A surface that mixes arginine with tyrosine and other bulky side chains poses an awkward chemical problem. A binder must cover the nonpolar parts while compensating any polar group that it takes out of water. Here the surface belonged to a cupin from Pseudomonadota, and the binder was a nanobody, numbered sequentially along its chain.

Target sequence: MARKGKDKKPERKVKPTAAIRPAATVIWDEPPAHYGGAFSKLLVRPESCGSKSIDYRISVYQPRAYVAPHKHRIQEQVYHVLEGEGLMELEGKRTVVRKDDVIFIPPGTEHALYNTGMTDIKFVVVTSPADE

Starting nanobody: QVQLQESGGGLVQPGGSLRLSCAASGSISDFLSVGWYRQDPGKGRELVALIFFNIPPNYAGSVKGRFTISRDNAKNTVYLEMSSLKPEDTAVYYCNARRLNDDGIAQDFWGQGTQVTVSS

Computed backbone of the complex, before any changes:
């Protein structure tokens, strides 16, 4: 199910259950503060598979799409670029990232990602803890 | 509040050159990106050239090596130098400038387009 904006019900955790999830069965969502055609499939979360700590998602940003500069108080993240290229901003320092680049983002690190390329950028985002 | 006006389109033979200009009504020097799109009838707009921040420009594969985007911030103008033109470059070309507001929300400004026709 796509999750959109302001009208979502409060999420609740489900019992942790081992699962194999074909990504094709998970719909695209538009997360808050993501602009210009930045979409994600929320593959593993407490409310889907009952994960205790992990949010695992695949994201696709269309050309010029982006997530605005932001930071997380306690969450750490890993981005892993699968296709395309973009500009990763870490504490104001901008670096081009490409297929198979892995970006570790500790808590409190201000970061943004911009698709500065001419094709979609596709990447995995792992976040822990899953919620703040 | 920024208005964009394209010029420089026209009819050109294959192998020819054109320079498109995009004049802005105000400063665009601090905008997130400036770029050129093109559109065939009945299709969506295709991004062909992009300046994002101050990094080197990026180009669609179909135009790389033939097109050059640049800007002159003192004149509030964006350019597209087009060389070795092919019939498949025939399209309406649109200038775009994108700004982030204070909340990080993108605002797009578009010109009205200029026709480029490449025909023998």

The site combined the target's strand residues Arg64, Tyr66, Leu87, Arg94 and Tyr114 with its loop residues Tyr35, Thr116 and Met118. Each design applied one or two swaps to the template, meaning the best nanobody so far. All structures were computed, and each change in binding reflects a prediction model's judgment of the interface, not a measurement.

## Design 1

With Asn58→Ile, the nanobody's hold was predicted to loosen. In CDR2, Asn58 had hydrogen-bonded to the target's Glu85 and the backbone of Thr116 while resting against Met118. Isoleucine cannot make those bonds, a plausible reason why the variant could not be placed reliably. The starting nanobody remained the template.

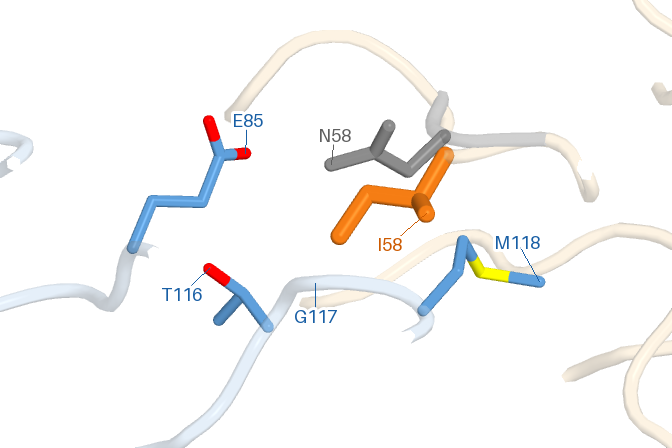
Asn58→Ile overlaid on the template's pose near Glu85, Thr116 and Met118, with the old side chain gray, the new one orange and target residues blue. Each close-up shows one of several predicted models, with close polar atoms joined by dashes; the text counts only contacts that most of the models share.

## Design 2

For Leu50→Asn + Phe53→Val, the prediction was worse binding. These CDR2 residues had supplied nonpolar cover, Leu50 for the target's Arg64 and Phe53 for its Leu87, Arg94 and Tyr114. One swap added polarity and the other removed a broad ring. Either could have left the binding geometry as uncertain as it was, and neither was kept.

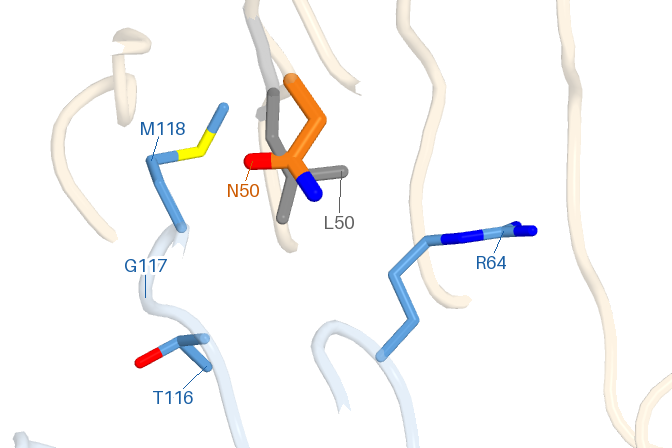
Leu50→Asn overlaid on the template's pose near the target's Arg64, Thr116 and Met118.

## Design 3

Asn58→Tyr + Tyr59→Trp put predicted binding below the template's. No dependable arrangement emerged, and the pair was dropped. Tyr59 in CDR2 had only grazed the target's Met118, whereas Asn58 had bonded to Glu85 and Thr116. A long tyrosine probably could not reproduce the short amide's geometry, although the tryptophan may have contributed.

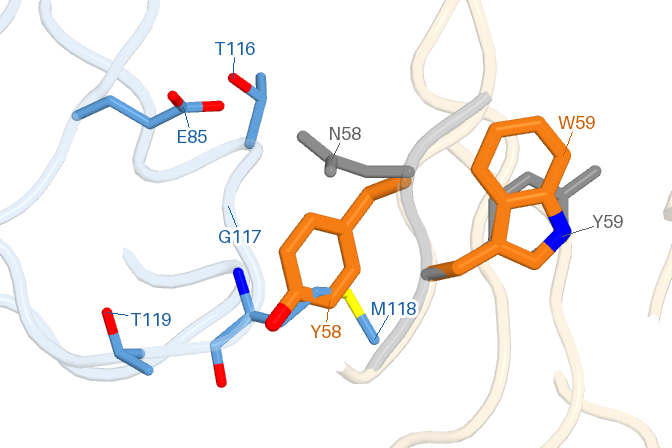
Asn58→Tyr + Tyr59→Trp overlaid on the template's pose near the target's Glu85, Thr116 and Met118.

## Design 4

Phe52→Glu + Phe53→Gln rendered the modelled nanobody less sticky, and both swaps were discarded. Phe52 had lain against the target's Tyr114 and Thr116, beside the patch covered by Phe53. Flexible polar chains are costly to remove from water and offer little flat surface, which may explain why the model found no convincing fit.

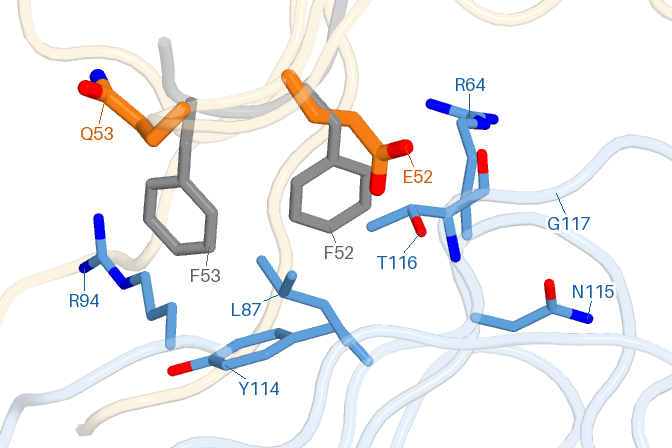
Phe52→Glu + Phe53→Gln overlaid on the template's pose near the target's Leu87, Arg94, Tyr114 and Thr116.

## Design 5

After Leu50→Thr + Asp108→Trp, the predicted affinity was lower. Both original residues had met the target's Arg64, Leu50 through nonpolar contact and Asp108, in CDR3, through a salt bridge. The swaps shortened the cover and removed the countercharge together, so their costs could not be separated. The placement was doubtful, and the template stood.

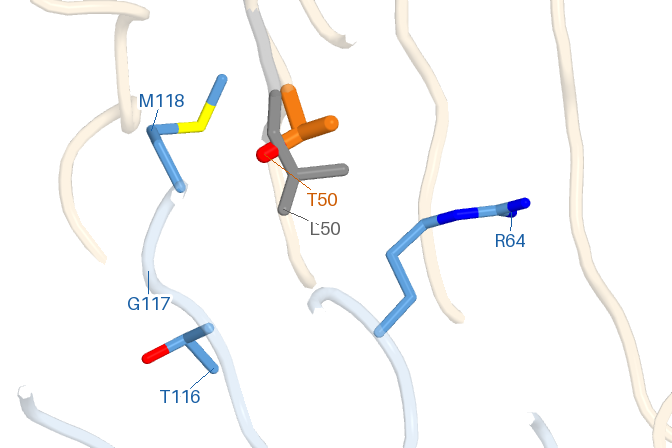
Leu50→Thr overlaid on the template's pose near the target's Arg64, Thr116 and Met118.

## Design 6

The computed call for Ile105→Tyr + Asp108→Trp was that binding fell, and the pair was rejected. Ile105 in CDR3 had leaned on the target's Tyr35, but the variant's contacts could not be resolved. Losing the salt bridge to Arg64 was the feature shared with Design 5, making it a likely cause, though an unproven one.

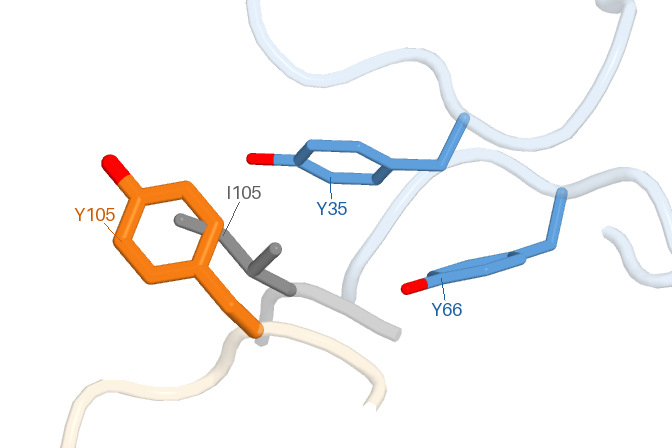
Ile105→Tyr overlaid on the template's pose near the target's Tyr35 and Tyr66.

## Design 7

With Tyr59→Ile + Leu100→Tyr, the grip was predicted to slacken, and the template was retained. Leu100 in CDR3 had touched the target's Tyr66, while Tyr59 was marginal to the interface. An aromatic ring might reasonably have suited that neighbor. With no trustworthy model of the new complex, the contacts left the decline unexplained.

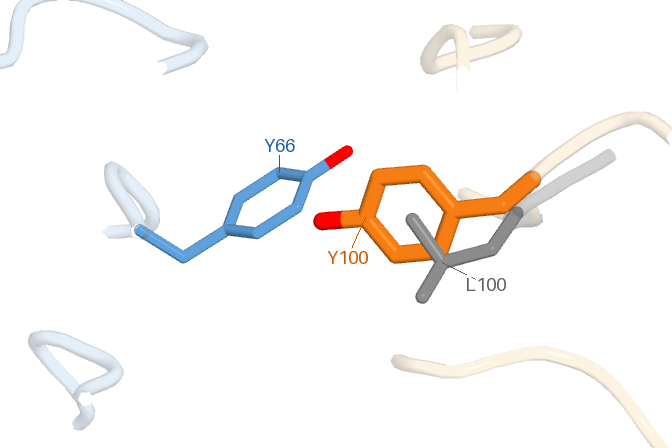
Leu100→Tyr overlaid on the template's pose near the target's Tyr66.

## Design 8

For Ile55→Val + Arg98→Lys, the forecast was poorer binding. Ile55 in CDR2 had contacted the target's Thr116. Arg98 in CDR3 had lain against the target's Arg64 and hydrogen-bonded to its backbone, despite their like charges. Lysine kept that charge while probably bonding differently, and valine offered less surface. The variant lacked a clear docking position and was set aside.

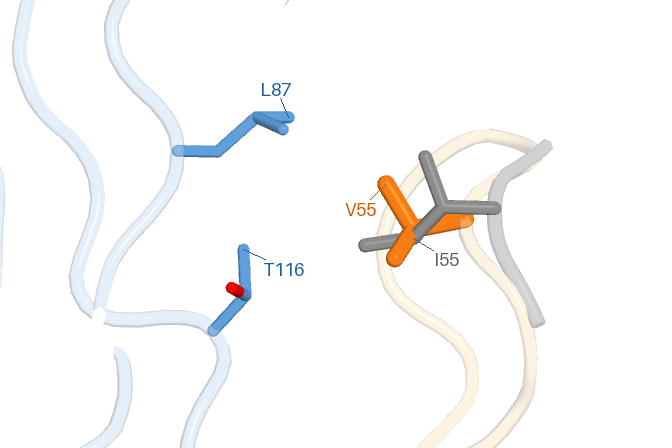
Ile55→Val overlaid on the template's pose near the target's Leu87 and Thr116.

## Design 9

Asn54→Phe + Ile105→Gln lowered predicted binding, so the starting nanobody was still the template. Asn54 in CDR2 had made no lasting target contact, and Ile105 had met Tyr35. The new ring might have disturbed its loop, or glutamine might have suited Tyr35 poorly, but the modelled complex was too uncertain to decide.

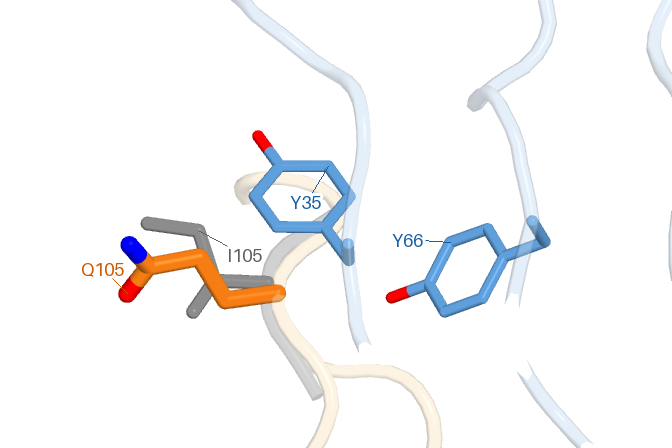
Ile105→Gln with the target's Tyr35 and Tyr66.

## Design 10

Arg98→Met made the nanobody stickier in the prediction, and this design became the template. Methionine gave up the hydrogen bond to the backbone of the target's Arg64 but still lay against that residue. It also removed a positive charge from beside another. Relief of this repulsion apparently outweighed the lost bond, and lysine in Design 8 would have offered no such relief.

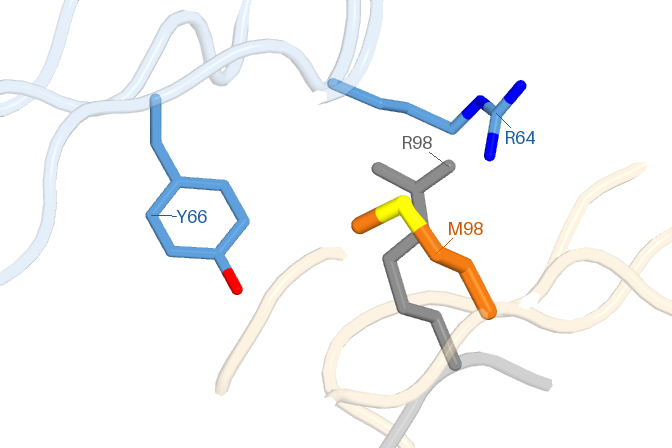
Arg98→Met with the target's Arg64 and Tyr66.

## Design 11

After Ser33→Met + Phe52→His, the predicted affinity was far lower, and the Met98 template stayed. Ser33 in CDR1 had just brushed the target's Arg64, while Phe52 now spanned Arg64, Tyr114 and Thr116. Histidine is smaller and more polar than phenylalanine, and methionine may have crowded the arginine. Either might account for the loss of a well-defined complex.

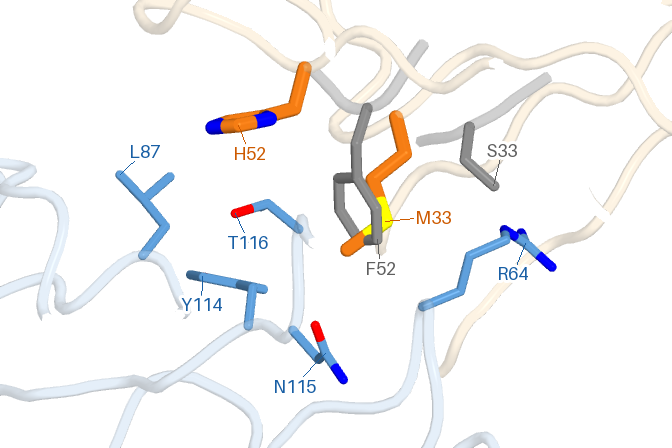
Ser33→Met + Phe52→His with the target's Arg64, Tyr114 and Thr116.

## Design 12

The computed call for Leu32→Met + Ala106→Ser was that binding rose, and both swaps entered the template. In the previous template, Leu32 in CDR1 had no persistent target contact, whereas Met32 reached the target's Tyr66 and Tyr114.

In CDR3, Ala106 had rested on the target's Tyr35. Ser106 instead lay against Tyr66 and hydrogen-bonded to it through the nanobody's backbone. Alanine had done the same in the starting design, so the bond did not require serine's hydroxyl. Better seating around Tyr66 was a plausible benefit, but neither swap was tested alone.

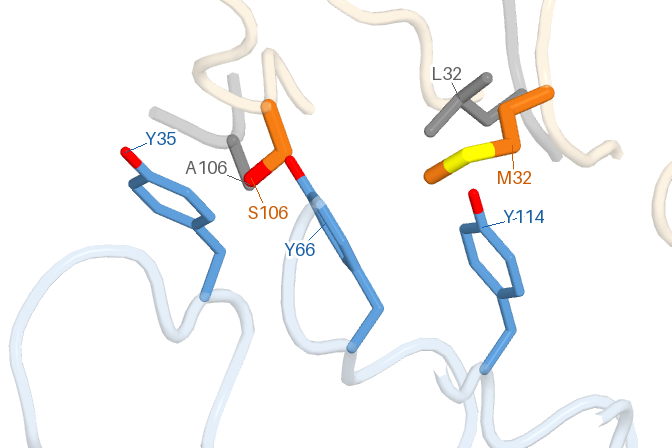
Leu32→Met + Ala106→Ser with the target's Tyr35, Tyr66 and Tyr114.

## Design 13

With Tyr59→Ser + Leu100→Phe, the hold was predicted to tighten, and this design became the template. Of the target's tyrosines, Leu100 had reached only Tyr66, but Phe100 met Tyr114 as well. Ser59, like its predecessor, only skimmed the target's Met118.

The wider interface also shifted. The nanobody's Leu50 gained contact with Met118 and its Phe52 with Asn115, while Met32 left both tyrosines and Asn58 lost its bond to the Thr116 backbone. Bridging the tyrosines with a ring was the likeliest benefit. Tyrosine at position 100 had fared differently in Design 7, but with another partner swap and template, so its hydroxyl could not be singled out.

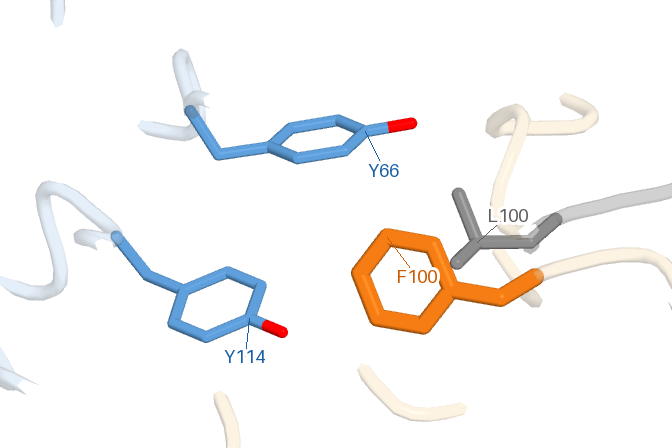
Leu100→Phe with the target's Tyr66 and Tyr114.

## Design 14

For Ile105→Arg, the prediction was little difference, and the template kept isoleucine. Arginine lay against the target's Tyr35 as isoleucine had, presumably using its hydrocarbon stem or flat charged end. This tolerance suggested that the partner swaps mattered in Designs 6 and 9, although those used other residues at position 105.

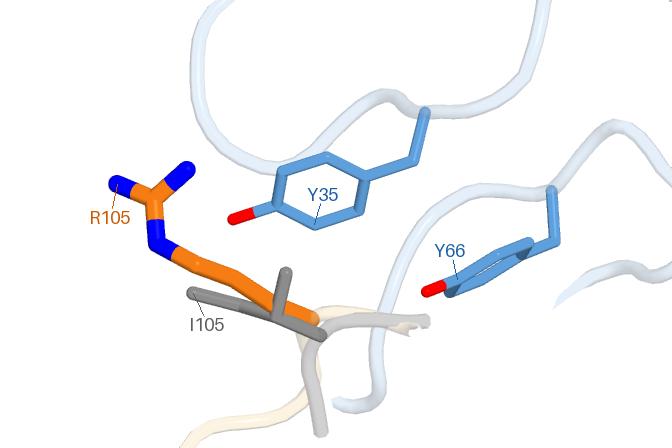
Ile105→Arg with the target's Tyr35 and Tyr66.

## Design 15

Ser33→Ala + Asn101→Leu left predicted binding about level, and the pair was not adopted. Ala33 grazed the target's Arg64 as serine had, and position 101 in CDR3 made no lasting contact with either side chain. Added hydrophobicity apparently earned nothing without a surface to cover.

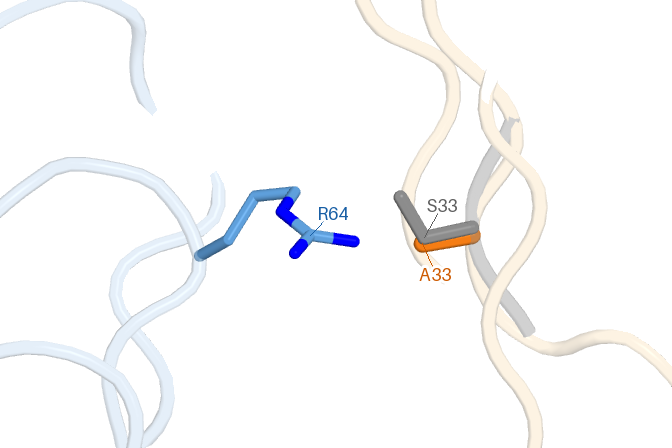
Ser33→Ala with the target's Arg64.

## Design 16

Ile55→Leu rendered the modelled nanobody less sticky, and isoleucine was retained. Leucine still touched the target's Thr116, but the nanobody's Phe52 lost contact with Asn115, while Met98 regained a contact with Arg64 that had lapsed. Moving the side chain's branch point may have unsettled CDR2, though these small changes did not fully explain the decline.

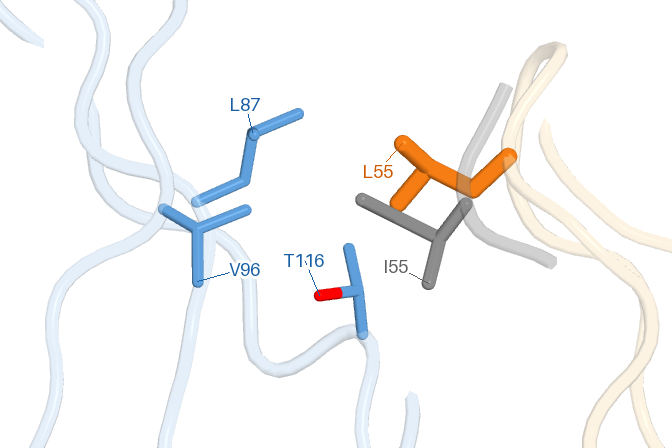
Ile55→Leu with the target's Leu87, Val96 and Thr116.

## The resulting nanobody

Design 13 was the best overall, carrying Leu32→Met + Tyr59→Ser + Arg98→Met + Leu100→Phe + Ala106→Ser. Its interface was modelled with confidence, and its predicted binding was far better than the starting nanobody's.

Final sequence: QVQLQESGGGLVQPGGSLRLSCAASGSISDFMSVGWYRQDPGKGRELVALIFFNIPPNSAGSVKGRFTISRDNAKNTVYLEMSSLKPEDTAVYYCNAMRFNDDGISQDFWGQGTQVTVSS

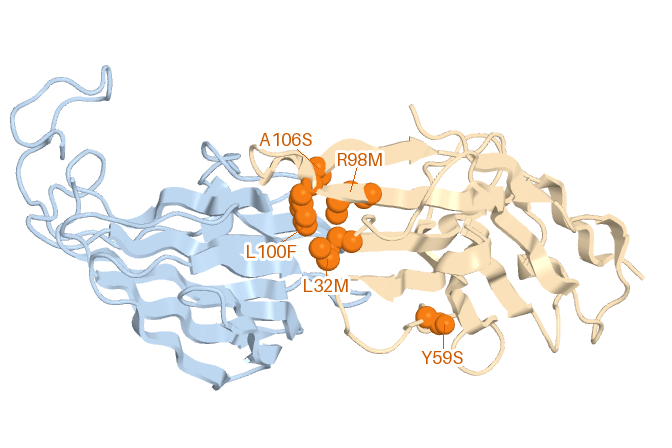
The whole final complex, with the target pale blue, the nanobody pale orange and side chains that differ from the start as orange spheres.

The predictions favored surrounding the target's Arg64 with complementary chemistry: a salt bridge from the nanobody's Asp108, hydrogen bonds from Tyr37 and Asn96, and nonpolar cover from Leu50 and Phe52. Nearby, at position 98, neutral methionine was preferred to arginine.

They also favored nonpolar rings over the target's tyrosines. The nanobody's Phe100 bridged Tyr66 and Tyr114, while Phe52 and Phe53 covered the surface from Leu87 and Arg94 to Tyr114 and Thr116. The backbone at Gly104 and Ser106 hydrogen-bonded to Tyr66. Beside the target's Thr116 and Met118, the preferred residues were isoleucine at 55 and a small polar asparagine at 58, whereas position 105 accepted either isoleucine or arginine against Tyr35.

The changes to avoid, on these predictions, were positive charge beside Arg64, leucine at 55 and bulky hydrophobic residues at 58. Replacing Asp108, or making positions 50, 52 and 53 smaller or more polar, also looked unfavorable, although that evidence came only from paired swaps.